An aspartate lay amid the helical binding site on the lichenan-specific phosphotransferase enzyme IIA component from Lactobacillaceae, offering a negative charge between a methionine-rich patch and a more polar stretch. The binder was an antibody Fv, numbered here sequentially along each chain. All structures and changes in binding were a computational model's predictions rather than observations.

The target sequence was: MQHRMYDEDKGAVMVSMKAEQMAAMMTLMSAAGDAENATMTAIDEAKAGHAERSRKLLKQADAKLKQAHQAQTQMLTYEARGEKVDVTLLMVHSQDHLMSAMTIRRLADEIIDLYQQVQARK

The starting design, which served as the first lead, was: VH: QVQLVQSGAEVRKPGASVKVSCKASGDTSGLLIISWVRQAPGQGLEWMGGIFPALRAANYAQAFQGRVTITANESTSTAYMELSSLRSEDTAIYYCARHEFYERPLDYWGAGTLVTVSS VL: DIQMTQSPSTLSASIGDRVTITCRASEGLSKYIAWYQQKPGKAPKLLIYKLSNLASGAPSRFSGSGSGTDFTLTISSLQPDDFATYYCQQTMNSPLTFGGGTKLEIK

Folding the sequences together gives this model.
């Protein structure tokens, strides 16, 4: 049994901050994955000529990216308060997935526009 | 190869809680999610939630939010699902299953744990 | 949440038949759909992932197809071992919802 867990003030605060950071990282990774999937699906719908379904899926992707950004902001807030933030391979991996989802989302507008131009020419 | 071994059948009264275990063995490397799926008698599959053991972080289906708690013990490679405030409608087989974090199909399943809720 | 509507709920067929089971999603899924086979008293078993990829050990007579919101599991020539219940699952967004199932029975 850890003696630091018996210090109600410091132990409870440390456990709460670690747990919140871990939950935020889970949220970030899950929402980034959802956003990436919705974005790729929106591209496929545009490829198939379903512009309205594509636009709806992009809105869903944007909502998921907002959720992922909020989770990232929560982790940055801990660091800005001077709290120690462990940089682990898993933390780096989670940021890589957010960056990937954001990049795909940015490119999706260009890819969808290209499909629309191709389909207009027939 | 991955094996998921679940704890044995449980009988509970309405209002009680039940905790089911799922021990993973074999190749458990990587970014693995342990999910819980239930199946009432004669009914379909219902995803309850999942846990990423490396983070000890879980997510839950909205229908189970507030009644289910999913936890993990990394030293024993065991995940747990606890369902509280049991009702007769919670009588079901509870499966654990796993997927990789980014590859979401459930590729390995436990044999299931029958939970019976009766007065 | 993405709803998955599976049809038919029960299907009777004879050995050698070509069987199709359909699944409709409330939103477009692209390739983010999986199929499971479940025999009585046993856990589900992954059969198809990412729309059309056969899981390890799945017989080649099973195939998955579809696009947009409409998806199909096909058994090209039904075998005795194939009488089971089949479930689709969307894998696009959490929560990872299942269809209601299709029980495939011998005619």
């Amino acid at each position: 049994m850890q003696h630091r867990m018996y210090d109600e003030d410091k132990g409870a605060v440390m456990v709460s901050m670690k747990a919140e950071q871990m939950a935020a990282m889970m949220t970030l990774m899950s929402a980034a994955g959802d956003a990436e999937n919705a974005t790729m699906t929106a591209i496929d719908e545009a490829k198939a000529g379903h512009a309205e379904r594509s636009r709806k899926l992009l809105k869903q992707a944007d909502a998921k990216l907002k959720q992922a950004h909020q989770a990232q902001t929560q982790m940055l807030t801990y660091e800005a308060r001077g709290e120690k933030v462990d940089v682990t391979l898993l933390m780096v991996h989670s940021q890589d997935h957010l960056m990937s989802a954001m990049t795909i989302r940015r490119l999706a507008d260009e890819i969808i526009d290209l499909y629309q131009q191709v389909q207009a020419r027939k | 190869q991955v094996q998921l071994v679940q704890s044995g059948a449980e009988v509970r009264k309405p209002g009680a809680s039940v905790k089911v275990s799922c021990k993973a063995s074999g190749d458990t490397s990587g970014l693995l999610i342990i999910s819980w799926v239930r199946q009432a008698p004669g009914q379909g599959l219902e995803w309850m939630g999942g846990i990423f053991p490396a983070l000890r972080a879980a997510n839950y289906a909205q229908a189970f939010q507030g009644r289910v708690t999913i936890t993990a013990n990394e030293s024993t490679s065991t995940a747990y699902m606890e369902l509280s405030s049991l009702r007769s409608e919670d009588t079901a087989i509870y499966y654990c299953a796993r997927h990789e974090f980014y590859e979401r199909p459930l590729d390995y399943w436990g044999a299931g744990t029958l939970v019976t809720v009766s007065s | 949440d993405i709803q998955m509507t599976q049809s038919p709920s029960t299907l009777s067929a004879s050995i050698g038949d070509r069987v199709t089971i359909t699944c409709r999603a409330s939103e477009g899924l692209s390739k983010y759909i999986a199929w499971y086979q479940q025999k009585p008293g046993k856990a589900p078993k992954l059969l198809i992932y990412k729309l059309s990829n056969l899981a390890s050990g799945a017989p080649s007579r099973f195939s998955g197809s579809g696009s947009g919101t409409d998806f199909t599991l096909t058994i090209s020539s039904l075998q005795p071992d194939d009488f089971a219940t089949y479930y689709c699952q969307q894998t696009m967004n959490s929560p990872l919802t299942f269809g209601g199932g299709t029980k495939l029975e011998i005619k």

Heavy-chain CDR-H2 and Phe101 covered the hydrophobic patch around target Met26, while CDR-H3 and CDR-L3 met at the aspartate, Asp34. The light chain continued across target Asn37, Thr41 and Asp44.

The first mutant carried light-chain T91P, replacing a CDR-L3 threonine that only grazed target Asn37. It scored far below the current lead, and the model could not place it reliably on the target. Proline lacks an amide hydrogen and restricts the backbone, so it may have distorted the loop.

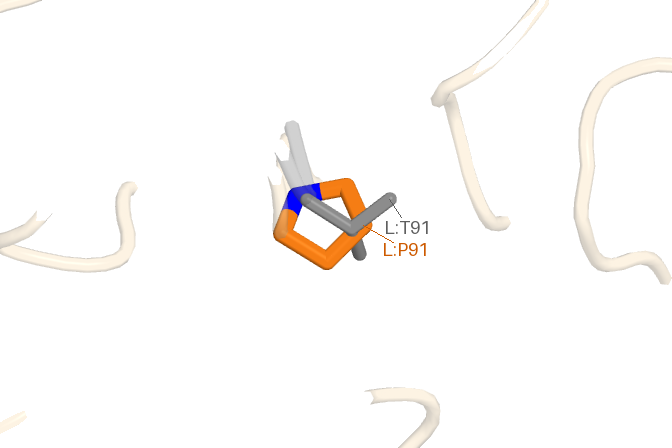
Light-chain T91P is overlaid on the lead's pose, with the old side chain gray, the new one orange and no target residue (blue in these close-ups) near enough to draw. The close-ups each come from a single predicted structure, whose polar contacts are dashed; the text goes by what most predictions agree on, which may be fewer bonds.

Heavy-chain I33L in CDR-H1 was paired with light-chain Y32M in CDR-L1. The isoleucine had brushed target Met26, and the tyrosine had rested against Asn37. The pair was predicted to impair binding severely, and no dependable pose emerged. Losing the tyrosine's flat, polar-tipped ring was a plausible cause, though the two effects could not be separated.

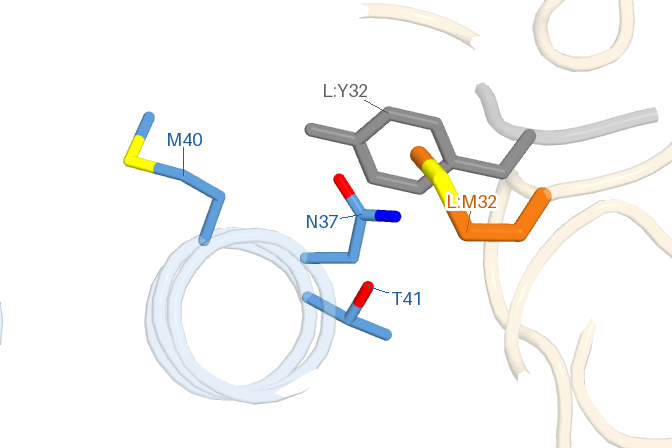
Light-chain Y32M is shown with target Asn37, Met40 and Thr41.

Heavy-chain R104H and light-chain S94N altered two partners of target Asp34, which formed a salt bridge with the arginine and a hydrogen bond with the serine's backbone. The combination was computed to be highly unfavorable, with an uncertain binding mode. Histidine, shorter and mostly neutral, probably could not sustain the salt bridge, although the asparagine may also have contributed.

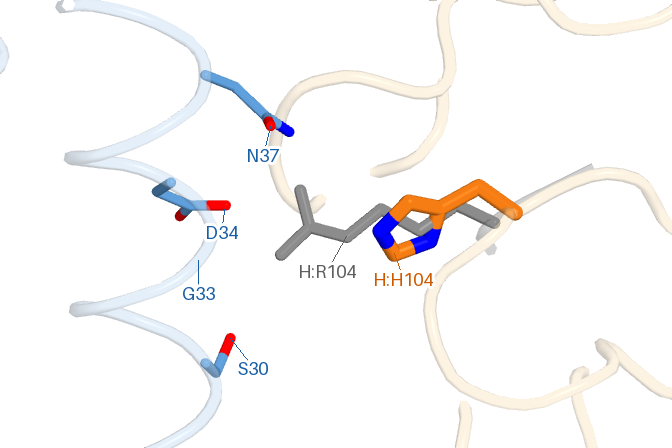
Heavy-chain R104H is overlaid on the lead's pose near target Ser30, Asp34 and Asn37.

Another mutant joined heavy-chain R104G to light-chain Y32W, changing the residues facing target Asp34 and Asn37, respectively. It was far inferior by the score and had no settled pose. Glycine removed the positive charge and tryptophan enlarged the ring, either of which could have been responsible.

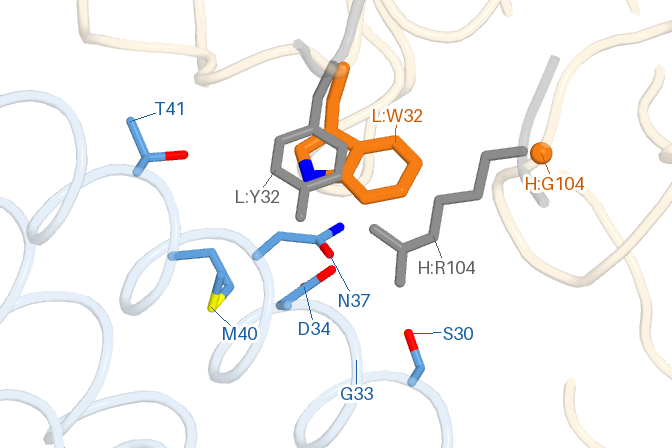
Heavy-chain R104G and light-chain Y32W are overlaid on the lead's pose near target Asp34, Asn37 and Thr41.

Light-chain Y32W, at the Asn37 contact, was also combined with heavy-chain Y102T. This CDR-H3 tyrosine had lain against target His93 and His97, hydrogen-bonding to the latter. Binding was predicted to diminish sharply, and the placement was unreliable. Threonine likely lacked the reach to meet the histidines, but the tryptophan remained an equally possible cause.

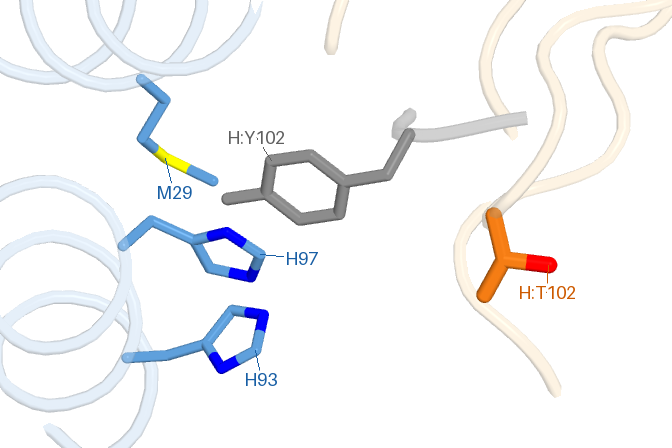
Heavy-chain Y102T is overlaid on the lead's pose beside target Met29, His93 and His97.

Light-chain M92F replaced a CDR-L3 methionine that nestled against target Asn37 and Thr41 and hydrogen-bonded to Asn37 through its backbone. The mutant scored far below the current lead, with no trustworthy complex. A rigid ring may have fitted poorly where a flexible chain could follow the helix surface.

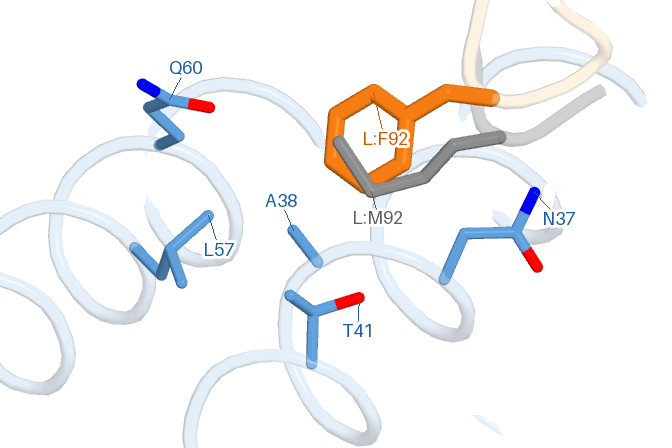
Light-chain M92F is shown with target Asn37, Thr41 and Leu57.

Light-chain T91Y returned to the threonine at the fringe of target Asn37. The replacement was computed to be strongly unfavorable and left the pose in doubt. So slight a contact did not explain the loss; with the proline result, it suggested that threonine supported the loop's shape.

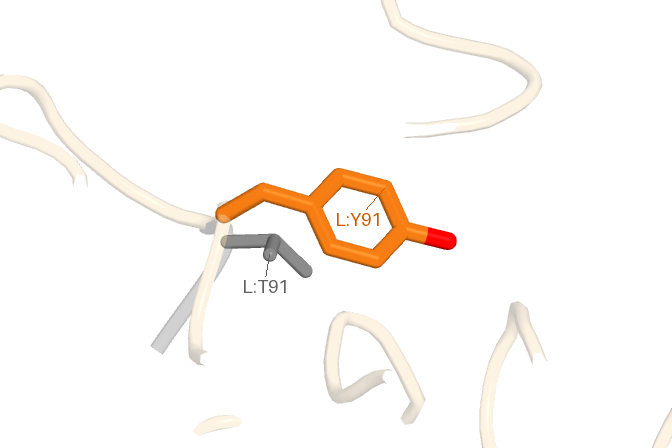
Light-chain T91Y is shown with no target residue in range.

Heavy-chain L31S accompanied light-chain G28Y. The CDR-H1 leucine had leaned on target His93, while the CDR-L1 glycine had skimmed Thr41, Glu45 and Leu57. The mutant was greatly inferior by the score and could not be positioned with confidence. Serine may have surrendered useful packing, or tyrosine may have crowded a close approach.

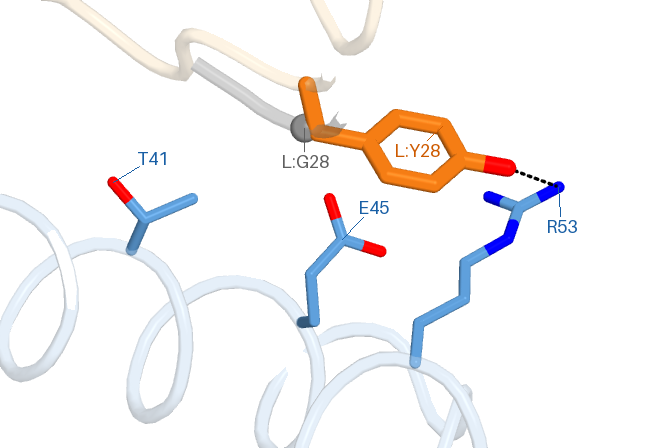
Light-chain G28Y is shown with target Thr41, Glu45 and Arg53.

Heavy-chain Y102D and light-chain M92F together changed the contacts with the target histidines and with Asn37 and Thr41. They were predicted to impair binding, again without a firm pose. The loss was less pronounced than with M92F alone, but the uncertain structures gave no basis for saying that aspartate suited the histidines.

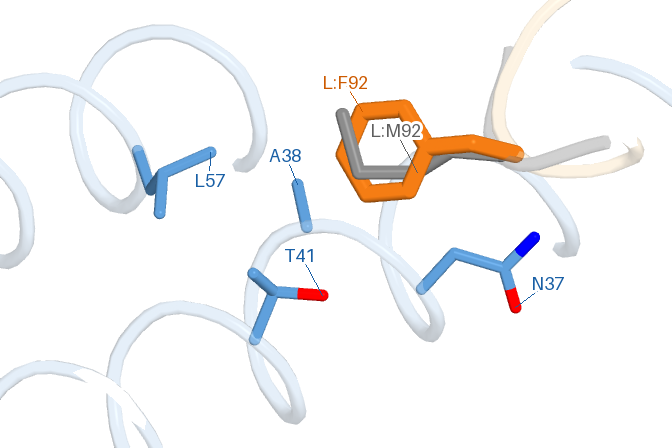
Light-chain M92F is shown beside target Asn37, Ala38 and Thr41.

Light-chain M92F, facing target Asn37 and Thr41, was next coupled with light-chain N93S, whose asparagine had lain against Asp34. This mutant scored far below the current lead, and its orientation was unresolved. Since M92F had produced a large loss alone, little could be inferred about the serine.

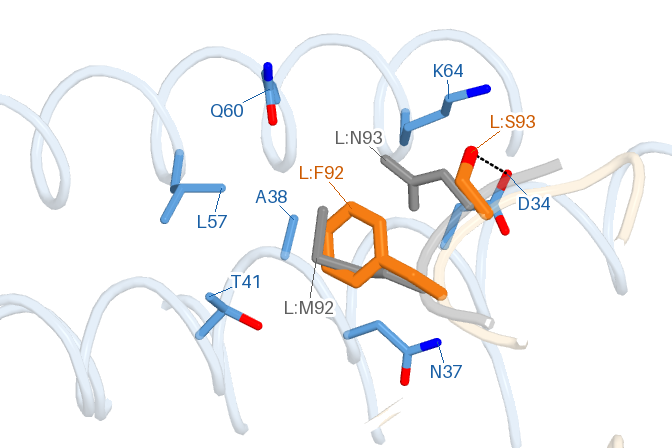
Light-chain M92F and N93S are shown with target Asp34, Asn37 and Thr41.

Heavy-chain F52D replaced the CDR-H2 ring that covered target Met26, Met29 and Leu90. It was predicted to diminish binding greatly, and no convincing pose was found. A carboxylate among these nonpolar side chains would probably shed its water without gaining a compensating partner.

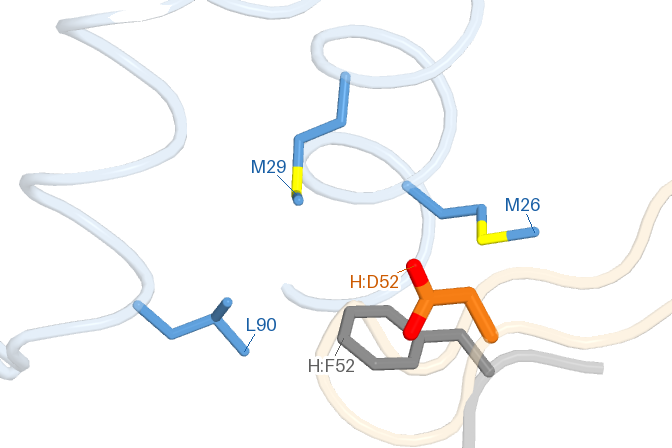
Heavy-chain F52D is overlaid on the lead's pose near target Met26, Met29 and Leu90.

Nearby, heavy-chain L55F altered a leucine tucked among target Met22, Met25, Met26 and Leu90. The change was computed to be very unfavorable, with no reliable placement. Phenylalanine preserved the hydrophobic character, so its greater size and flat shape were the likelier problem.

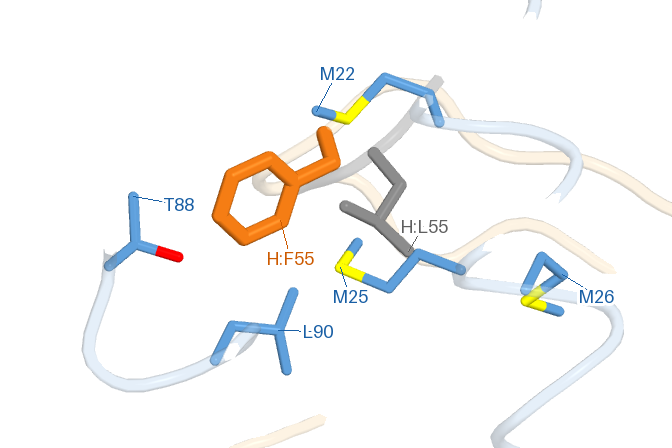
Heavy-chain L55F is shown with target Met22, Met25, Met26 and Leu90.

Heavy-chain F52L was combined with light-chain N93S, changing the contacts with target Met26, Met29 and Leu90 and with Asp34. The mutant scored about level with the current lead, which was retained. The leucine kept only Met26, but heavy-chain Leu31 now reached Leu90, and the serine still lay against Asp34. A smaller hydrophobic residue thus seemed tolerable at heavy-chain position 52, perhaps because Leu31 covered part of the vacated surface.

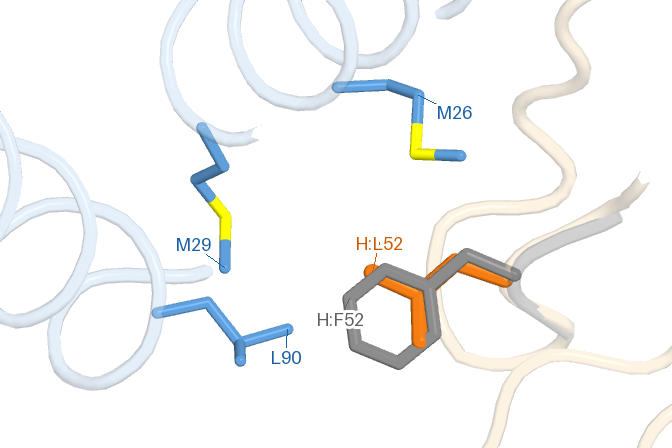
Heavy-chain F52L is shown with target Met26, Met29 and Leu90.

Heavy-chain P105Y replaced a CDR-H3 proline that had no persistent contact with the target. It was predicted to improve binding and became the current lead. The tyrosine made no lasting contact either, so the interface did not account for the gain. An indirect effect on the loop carrying heavy-chain Arg104 was possible.

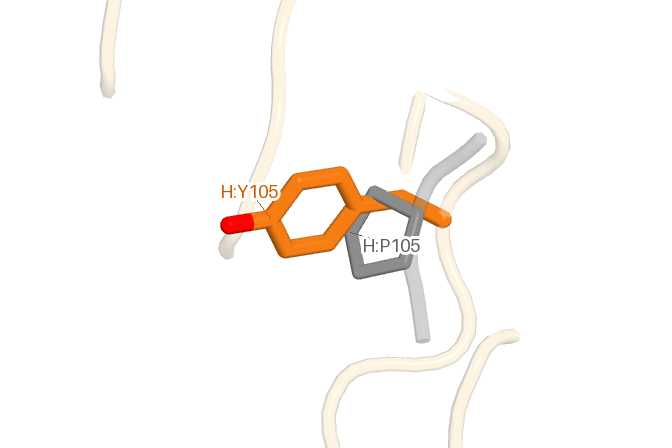
Heavy-chain P105Y is shown with no target residue in range.

On this background, light-chain N93S was joined by light-chain P95L. The asparagine had touched target Asp34, whereas the proline had no regular target partner. The pair was predicted to boost binding greatly and was carried forward. The serine only grazed Asp34 and the leucine made no steady contact, but neighboring residues shifted. Light-chain Ser94 recovered the backbone hydrogen bond to Asp34 seen in the starting design, and heavy-chain Asn59 formed one to target Ser30. Heavy-chain Tyr102 left His93 and settled against Gly33. A reshaped CDR-L3 may have allowed a better seating, although neither replacement could be credited alone.

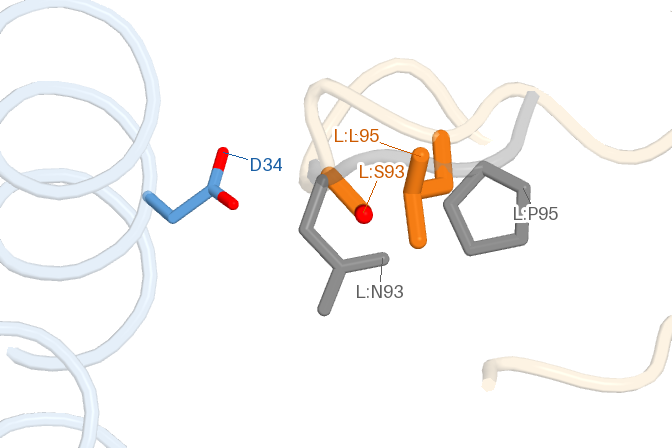
Light-chain N93S and P95L are shown with target Asp34.

The best design therefore combined heavy-chain P105Y with light-chain N93S and P95L. It scored far above the starting design, and its interface was modelled with confidence.

Its sequence was: VH: QVQLVQSGAEVRKPGASVKVSCKASGDTSGLLIISWVRQAPGQGLEWMGGIFPALRAANYAQAFQGRVTITANESTSTAYMELSSLRSEDTAIYYCARHEFYERYLDYWGAGTLVTVSS VL: DIQMTQSPSTLSASIGDRVTITCRASEGLSKYIAWYQQKPGKAPKLLIYKLSNLASGAPSRFSGSGSGTDFTLTISSLQPDDFATYYCQQTMSSLLTFGGGTKLEIK

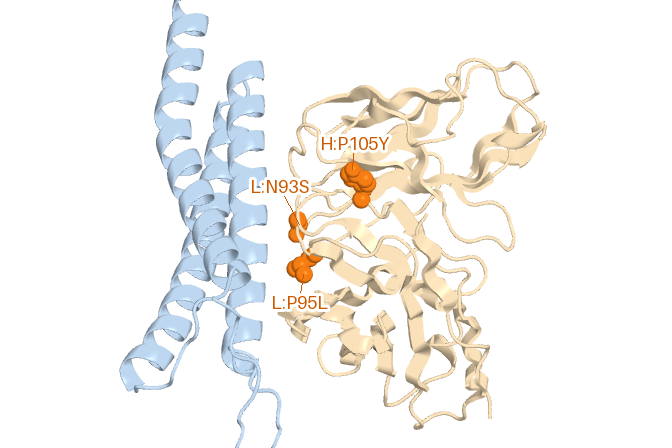
The final complex is shown with the target pale blue, the binder pale orange and the side chains that differ from the start as orange spheres.

Overall, the predictions favored well-fitted hydrophobic side chains over the target's methionines and Leu90, supplied by heavy-chain Phe52, Leu55 and Phe101. Target Asp34 was best served by a positive charge and hydrogen-bond donors, from heavy-chain Arg104 and light-chain Ser94. Flexible light-chain Met92 and aromatic light-chain Tyr32 met Asn37, while heavy-chain Tyr102 spanned Met29, Gly33 and His97; the evidence for keeping the arginine and these tyrosines came only from double mutants. The predictions disfavored a negative charge at heavy-chain 52, phenylalanine at heavy-chain 55 or light-chain 92, and proline or tyrosine at light-chain 91. The computed gains came from leaving the main contacts in place and changing adjacent loop residues, including two prolines that had no steady contact with the target.